Interviewer: A methionine on a strand of the target, a DUF3343 domain-containing protein from Eubacteriales, lies against this nanobody's CDR3 loop.

The target sequence is MERTEFYVISFENTHSAMEAQKILRPRYSITVIPTLREVSQSCGISVMLPPMDQQEAITAANSLGMEKGMFQLYFAKGDKNHRQVEAIQI

The starting nanobody is QVQLVESGGGLVQAGGSLRLSCAASGIDFILADMAWYRQDPGKQRALVARINLDGETFYDDSVKGRFTISRDNAKNTVHLQMNSLKPEDTAVYYCNALDLEDLEYYWGQGTQVTVSS

Folding the sequences together gives this model.
């Protein structure tokens, strides 16, 4: 069992979250999850990216072509009881 | 407590087939995304194929049309049918589960696949 680390994209609204799925799903093995409680975005769903390094995650987030206020990339680490979440500046 | 046990690896000639199996326990299998990864010496694990809880699949481009991932929720198993094998497919293959209840990844111990020319 390895350390639990992942990138997740959260969204300002549901429309952006649905559009992001449409853009990302052909290229990435994404997972739709409830927005982590450590994240302050208003939309209740987020897109979890498959395992990748930070540059790959930044590339994926930038491929959305959305205004920066509509989404935010986060890095999550730790387990369900001690998760730390860091916003990644794109 | 979560266990993923791979089987079905081995030595096979190029052009041949193998079927990998992974038995999962200690996880709510219907709430898990399942995947196969491979690891080459000196490299990080790379996704080969993934099947989500709804049965949607994703494949790395190098294996599309040759490999098929499937899941049997009644038996808590995931399979990778590997056809038209090439020497480049030689690697250790790992079963992977993403438990959507805790957002934790779980890994098997890996099974060696060796494709000889």
């Amino acid at each position: 069992m390895e350390r639990t680390e992942f990138y997740v994209i959260s969204f300002e609204n549901t429309h952006s979250a649905m559009e992001a799925q449409k853009i990302l799903r052909p290229r990435y093995s994404i997972t739709v999850i409830p927005t982590l409680r450590e994240v302050s975005q208003s939309c209740g769903i987020s897109v979890m990216l498959p395992p990748m390094d930070q540059q790959e995650a930044i590339t994926a987030a930038n491929s959305l072509g959305m205004e920066k206020g509509m989404f935010q990339l986060y890095f999550a680490k730790g387990d369900k009881n001690h998760r730390q979440v860091e916003a990644i500046q794109i | 407590q979560v266990q993923l046990v791979e089987s079905g690896g081995g030595l096979v000639q190029a052009g041949g087939s193998l079927r990998l199996s992974c038995a999962a326990s200690g996880i709510d299998f219907i709430l898990a995304d399942m995947a196969w990864y491979r690891q080459d010496p000196g490299k990080q694990r790379a996704l080969v194929a993934r099947i989500n809880l709804d049965g949607e699949t994703f494949y790395d481009d190098s294996v599309k049309g040759r490999f098929t991932i499937s899941r049997d929720n009644a038996k808590n198993t995931v399979h990778l049918q590997m056809n038209s094998l090439k020497p480049e497919d030689t690697a250790v293959y790992y079963c992977n589960a993403l438990d959507l209840e805790d957002l934790e990844y779980y890994w098997g111990q890996g099974t060696q696949v060796t494709v000889s020319s």

How do they meet?

Designer: The complexes are models and the outcomes predictions, not measurements. Numbering each chain sequentially, that methionine is target Met48, touched by binder Leu98 and Tyr105. CDR2 meets the target from Arg25 to Ser29. Each design is compared with the incumbent, the best so far.

Interviewer: Should mutating binder Leu103 to Phe weaken binding?

Designer: Yes, predicted binding is worse. This CDR3 leucine rests against target Phe6 and Ile33. The variant has no reliable pose, perhaps because the ring is too bulky.

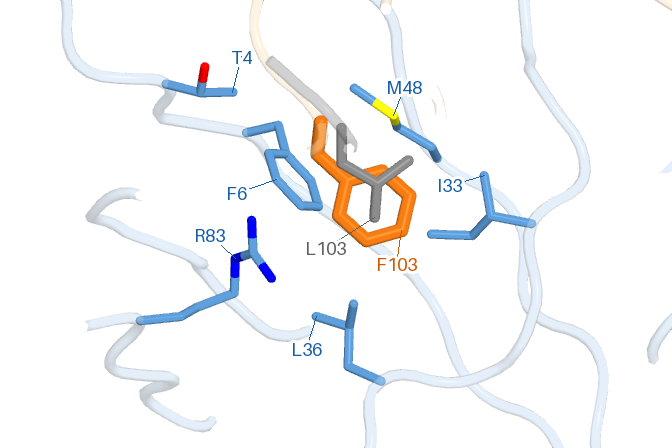
Leu103 to Phe near target Phe6 and Ile33, with the old side chain gray, the new orange and target residues blue. The close-ups each come from a single predicted structure, whose polar contacts are dashed; some don't hold up in repeat predictions, and the text doesn't count them.

Interviewer: Does combining Ile30 to Thr, Leu53 to Glu and Leu98 to Ile outperform the incumbent?

Designer: No, it is predicted to underperform. Of these binder residues, only Leu98 has steady contacts, with target Thr31 and Met48. Isoleucine's different branching might disturb them, but the pose is uncertain and no mutation is isolated.

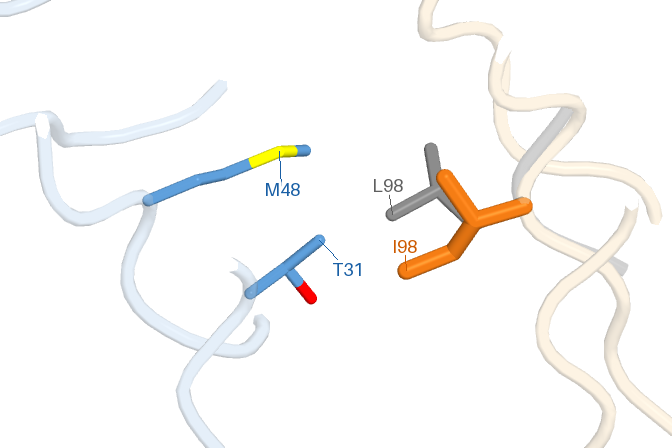
Leu98 to Ile near target Thr31 and Met48.

Interviewer: Does Phe58 to Asn make the binder stickier?

Designer: No, less sticky in the prediction. The CDR2 ring lies along target Arg27, Tyr28 and Ser29. Small, polar asparagine yields no convincing pose, suggesting that nonpolar surface helps here.

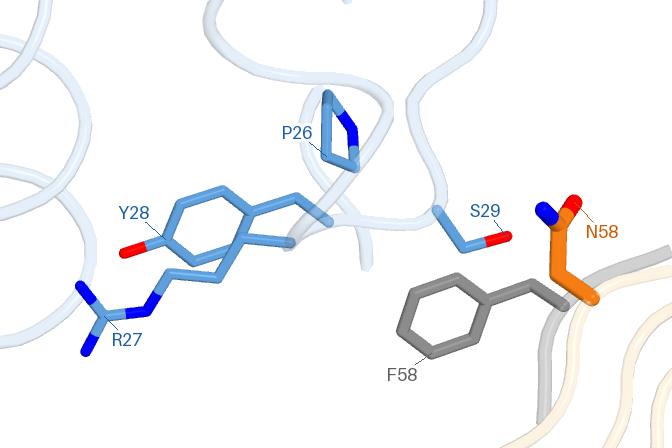
Phe58 to Asn near target Arg27, Tyr28 and Ser29.

Interviewer: Should Phe58 to Trp bind worse?

Designer: No, about the same is expected. The larger ring keeps only target Ser29, and binder Tyr106 loses target Met1. The starting design remains the incumbent.

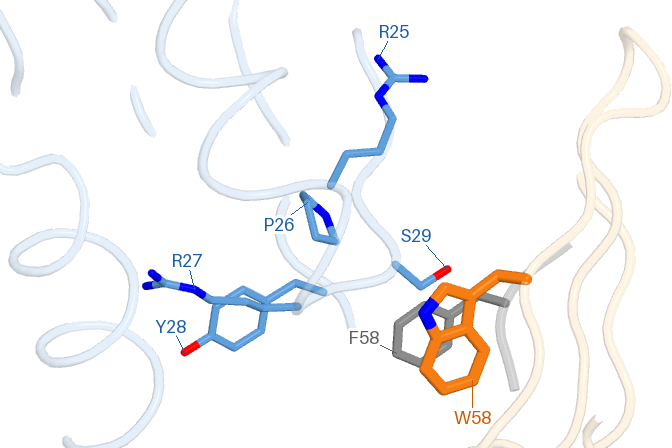
Phe58 to Trp near target Arg27, Tyr28 and Ser29.

Interviewer: Does Asp102 to Asn with Glu104 to Ile outperform it?

Designer: Yes, it is predicted to, and both CDR3 mutations carry forward. Position 102 keeps its backbone hydrogen bond to target Arg83 but leaves target Lys80. Position 104 still touches target Thr4, losing its hydrogen bond there and its contact with target Asp79. Removing an acid beside that aspartate may ease repulsion, though neither mutation is isolated.

Elsewhere, binder Glu101 gains a salt bridge to target Lys80, and binder Arg50 and Tyr105 gain hydrogen bonds to the target backbone at Ile30 and Arg3. Binder Phe58 and Tyr106 lose target Ser29 and Met1, respectively.

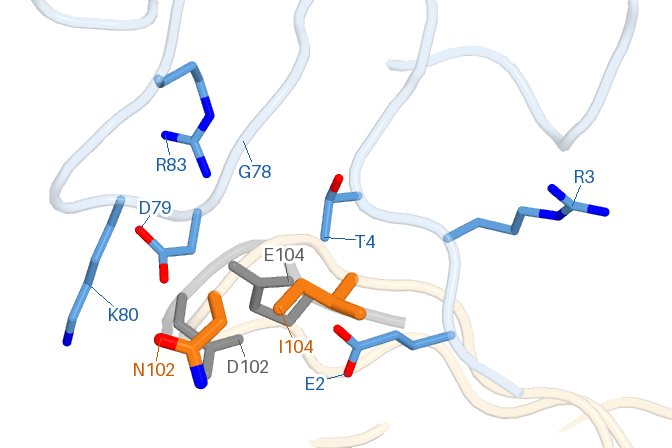
Asp102 to Asn and Glu104 to Ile near target Thr4, Asp79, Lys80 and Arg83.

Interviewer: Does Phe58 to Leu make it stickier?

Designer: No, about equally sticky as modelled, so Phe58 stays. Leucine trades a glancing contact with target Arg25 for packing against target Ser29, while binder Tyr105 loses a hydrogen bond to the backbone of target Leu49.

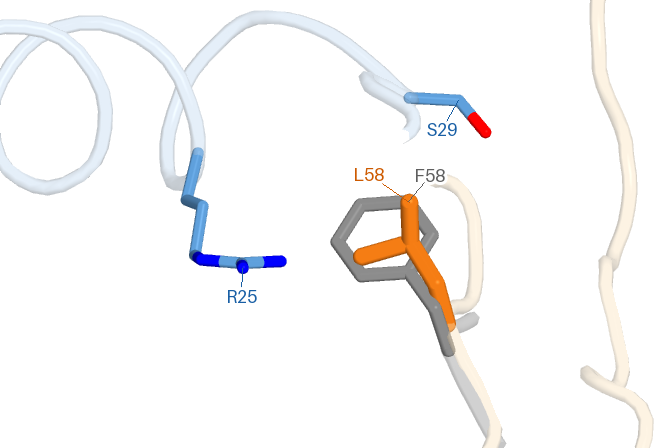
Phe58 to Leu near target Arg25 and Ser29.

Interviewer: Should Asp33 to Asn bind worse?

Designer: No, it is predicted to bind better and joins the incumbent. This CDR1 mutation removes a negative charge, but both residues only graze target Thr31, so the contacts don't explain the gain.

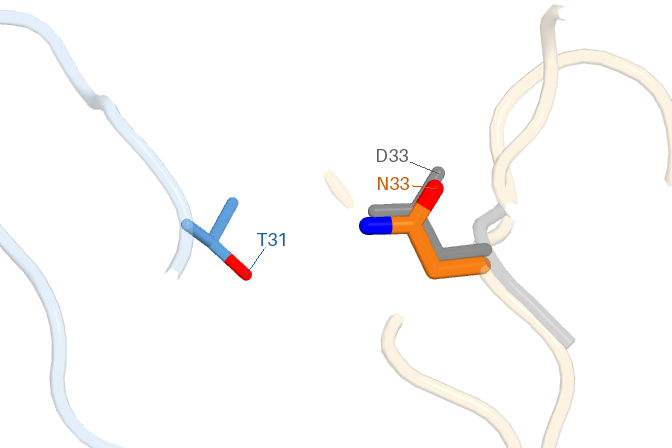
Asp33 to Asn near target Thr31.

Interviewer: Do Asn33 to Leu, Glu56 to Trp and Ile104 to Asp together outperform that?

Designer: No, predicted binding is far worse, with no dependable pose. Binder Asn33 and Glu56 only brush the target, while Ile104 sits against target Thr4. Returning an acid near target Asp79 may hurt, but the mutations can't be separated.

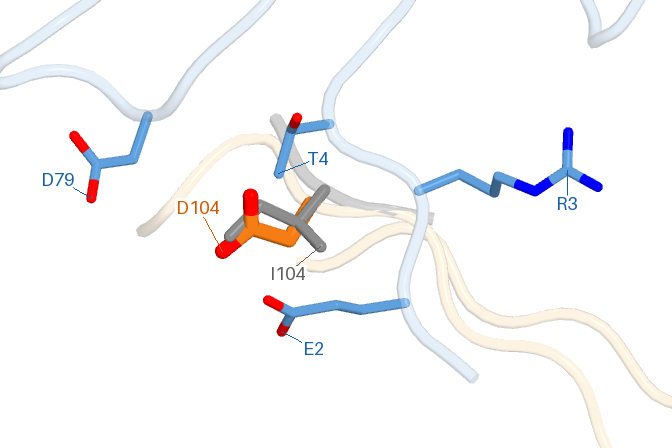
Ile104 to Asp, laid onto the earlier design's pose, near target Thr4 and Asp79.

Interviewer: Does Phe58 to Leu with Leu98 to Val make it stickier?

Designer: No, far less sticky by prediction, and the pose is unresolved. Leu58 alone is neutral in the previous incumbent, so suspicion falls on valine, perhaps too short for target Thr31 and Met48.

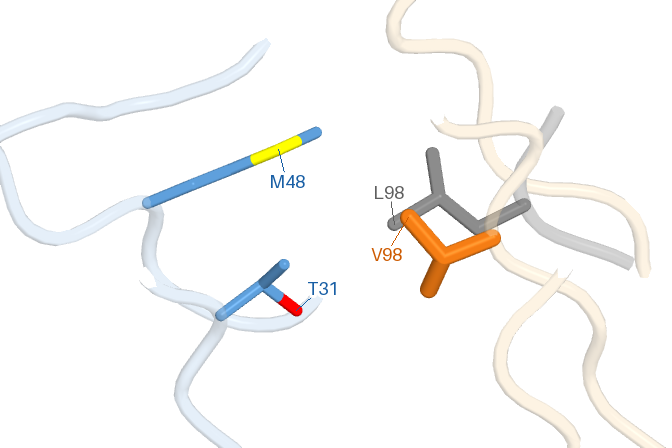
Leu98 to Val near target Thr31 and Met48.

Interviewer: Should a design with Asn52 to Thr, Leu53 to Asn and Tyr105 to Phe bind worse?

Designer: No, better binding is expected, and all three carry forward. Neither CDR2 position has steady contacts before or after. Without the hydroxyl, Phe105 loses the hydrogen bond to target Leu49, but it keeps target Arg3, Met48 and Pro51 and adds Pro50. A plain ring may suit this nonpolar patch, though the credit belongs to the set.

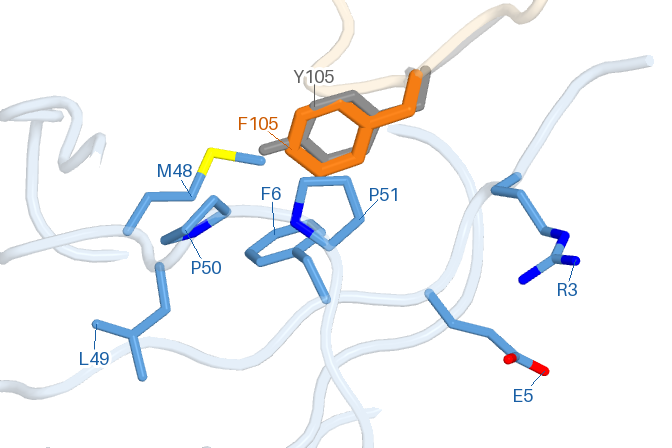
Tyr105 to Phe near target Met48, Leu49, Pro50 and Pro51.

Interviewer: Do Phe58 to Val, Leu100 to His and Phe105 to Ile together outperform the incumbent?

Designer: No, they are predicted to underperform badly. Binder Phe58 and Leu100 make only marginal contact, so losing the well-packed ring at 105 is a plausible cause, unconfirmed without a trustworthy pose or separate mutations.

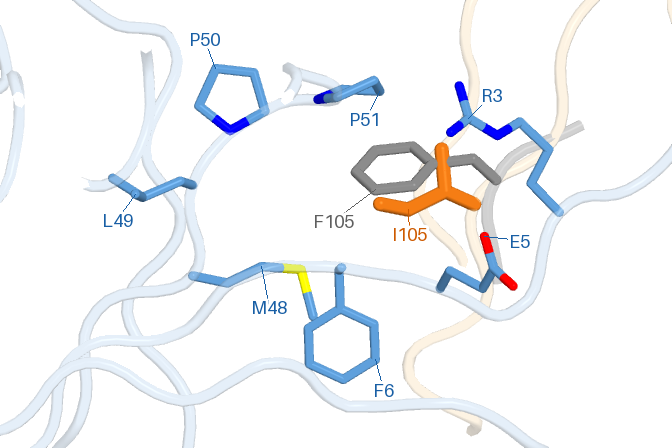
Phe105 to Ile near target Met48, Pro50 and Pro51.

Interviewer: Does Phe105 to Arg make it stickier?

Designer: No, it is modelled as far less sticky. No clear pose emerges, probably because a flexible, charged side chain is a poor partner for target Met48, Pro50 and Pro51.

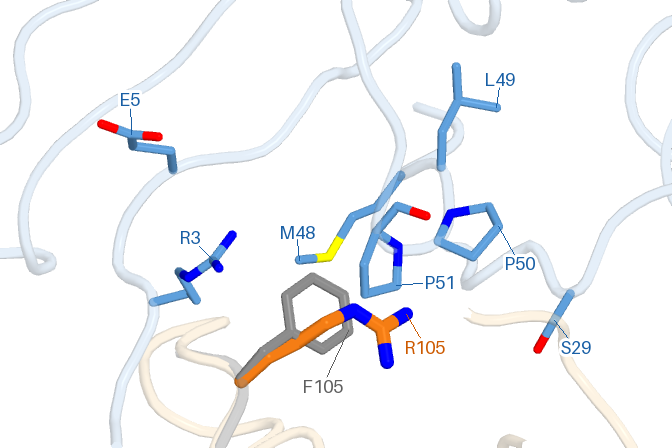
Phe105 to Arg, laid onto the earlier design's pose, near target Met48 and Pro51.

Interviewer: Should Glu56 to Asp with Leu98 to Trp bind worse?

Designer: Yes, far worse in the prediction, with no settled pose. Binder Glu56 only skims target Arg25, whereas tryptophan at 98 could crowd target Thr31 and Met48. Either mutation might contribute.

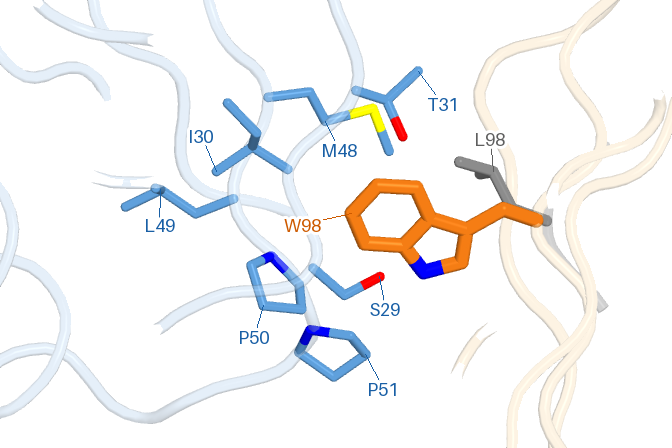
Leu98 to Trp near target Thr31 and Met48.

Interviewer: Does Phe105 to Lys outperform the incumbent?

Designer: No, it is predicted to fall far short and can't be placed reliably. Like arginine, lysine would bring charge to the nonpolar patch the ring covers.

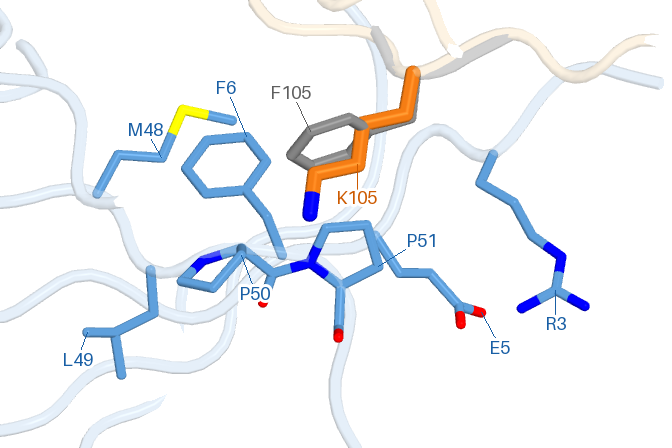
Phe105 to Lys, laid onto the earlier design's pose, near target Met48 and Pro50.

Interviewer: Does Arg50 to Pro with Phe58 to Tyr make it stickier?

Designer: No, less sticky as computed. Binder Arg50 hydrogen-bonds to target Ser29, Thr31 and the Ile30 backbone; proline donates no hydrogen bonds and only touches Ser29. Target Arg25 gains packing from binder Tyr58 and a salt bridge from binder Glu56, and binder Leu47 meets target Ser29, apparently without making up the loss.

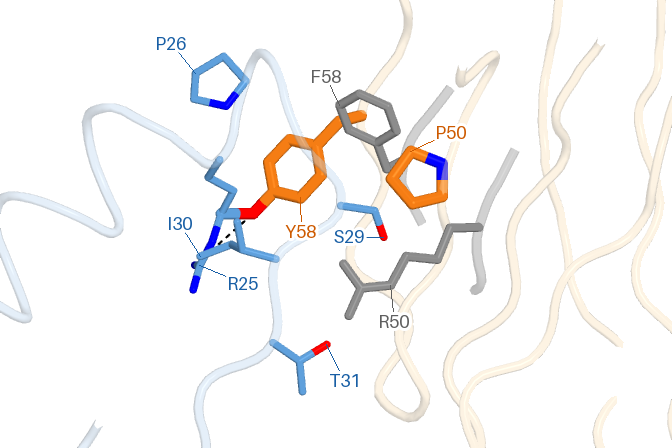
Arg50 to Pro and Phe58 to Tyr near target Arg25, Ser29, Ile30 and Thr31.

Interviewer: Should Leu98 to Val alone bind worse?

Designer: Yes, far worse is predicted, with no credible pose. Valine is nonpolar too, so contact with target Thr31 and Met48 seems to depend on leucine's reach and shape.

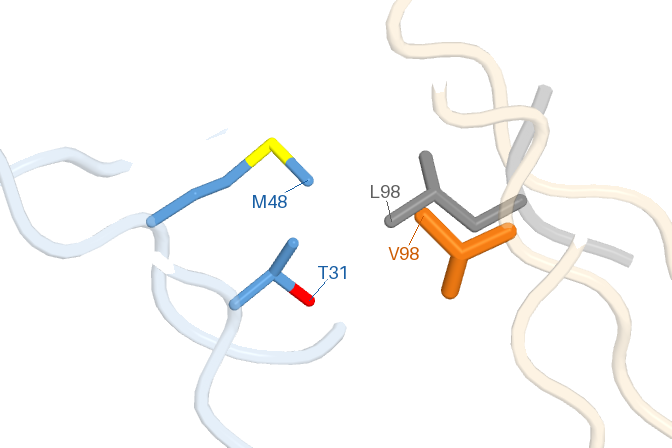
Leu98 to Val beside target Thr31 and Met48.

Interviewer: Does Tyr106 to Lys outperform the incumbent?

Designer: No, it is expected to underperform. This CDR3 position keeps touching target Glu2 and adds a salt bridge to it. However, binder Glu101 loses its bridge to target Lys80, and binder Ile104 shifts from target Thr4 to Glu2, which may outweigh the gain.

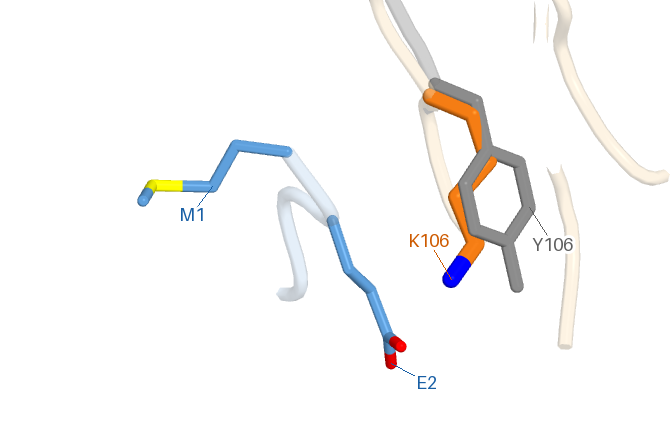
Tyr106 to Lys near target Met1 and Glu2.

Interviewer: Does Leu98 to Phe make it stickier?

Designer: No, far less sticky in the model. The pose is uncertain, but a rigid ring probably fits poorly where leucine meets target Thr31 and Met48.

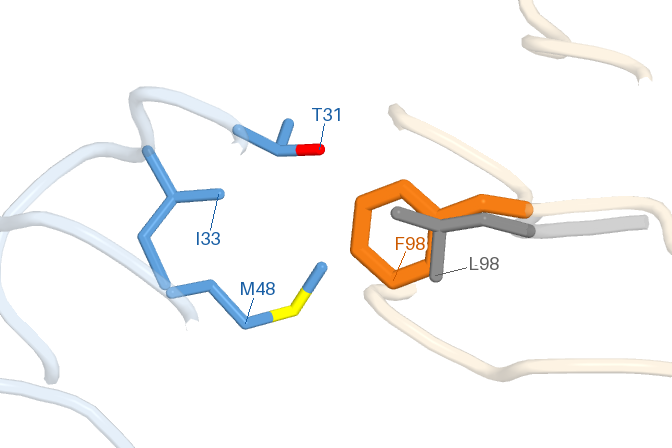
Leu98 to Phe near target Thr31, Ile33 and Met48.

Interviewer: Should Phe58 to Leu weaken the current incumbent?

Designer: No, it is predicted to bind better and is kept. The ring only grazes target Arg25 and Pro26; leucine settles against target Ser29, and binder Glu56 gains a salt bridge to target Arg25. That bridge doesn't appear with the earlier, neutral Leu58, suggesting the benefit depends on the surrounding sequence.

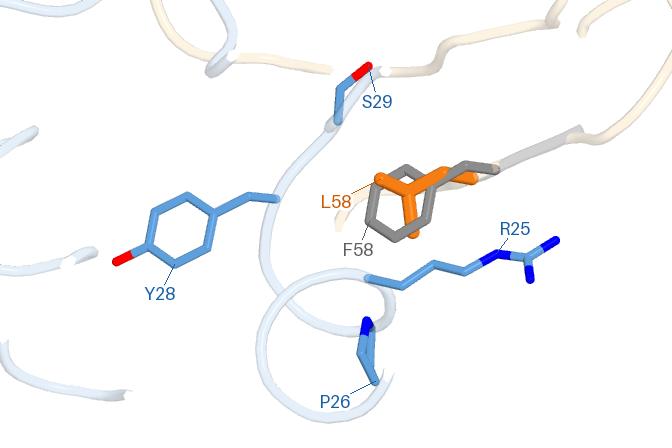
Phe58 to Leu near target Arg25, Pro26 and Ser29.

Interviewer: Which design is best overall?

Designer: That one, with a confidently modelled interface and predicted binding far better than the start. Its new residues are Asn33, Thr52, Asn53, Leu58, Asn102, Ile104 and Phe105.

Its sequence is QVQLVESGGGLVQAGGSLRLSCAASGIDFILANMAWYRQDPGKQRALVARITNDGETLYDDSVKGRFTISRDNAKNTVHLQMNSLKPEDTAVYYCNALDLENLIFYWGQGTQVTVSS

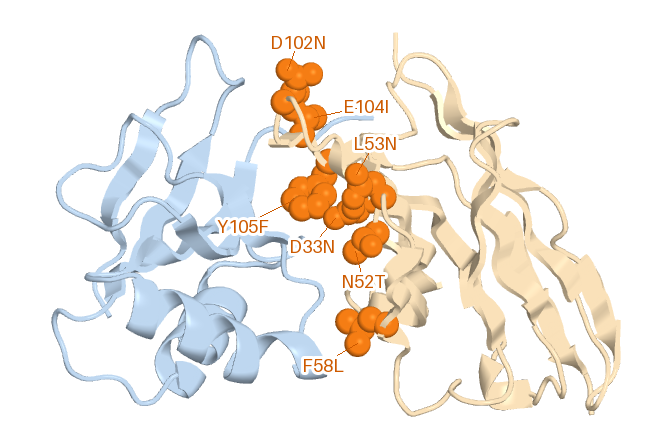
The final complex, target pale blue and binder pale orange, with side chains that differ from the start as orange spheres.

Interviewer: What does this target want from a binder?

Designer: The predictions favor a closely fitted, nonpolar CDR3 around target Met48: binder Leu98 against target Thr31, binder Leu103 against target Phe6 and Ile33, and binder Phe105 against target Pro50 and Pro51. Around that core they favor neutral Asn33 and the Asn102 and Ile104 pair over the original acids, while binder Glu56 and Glu101 form salt bridges with target Arg25 and Lys80. Beside target Ser29, they favor keeping binder Arg50 and, in this background, leucine at 58.

In the binder, they disfavor shorter or aromatic side chains at 98, phenylalanine at 103, asparagine at 58, lysine at 106 and positive charge at 105.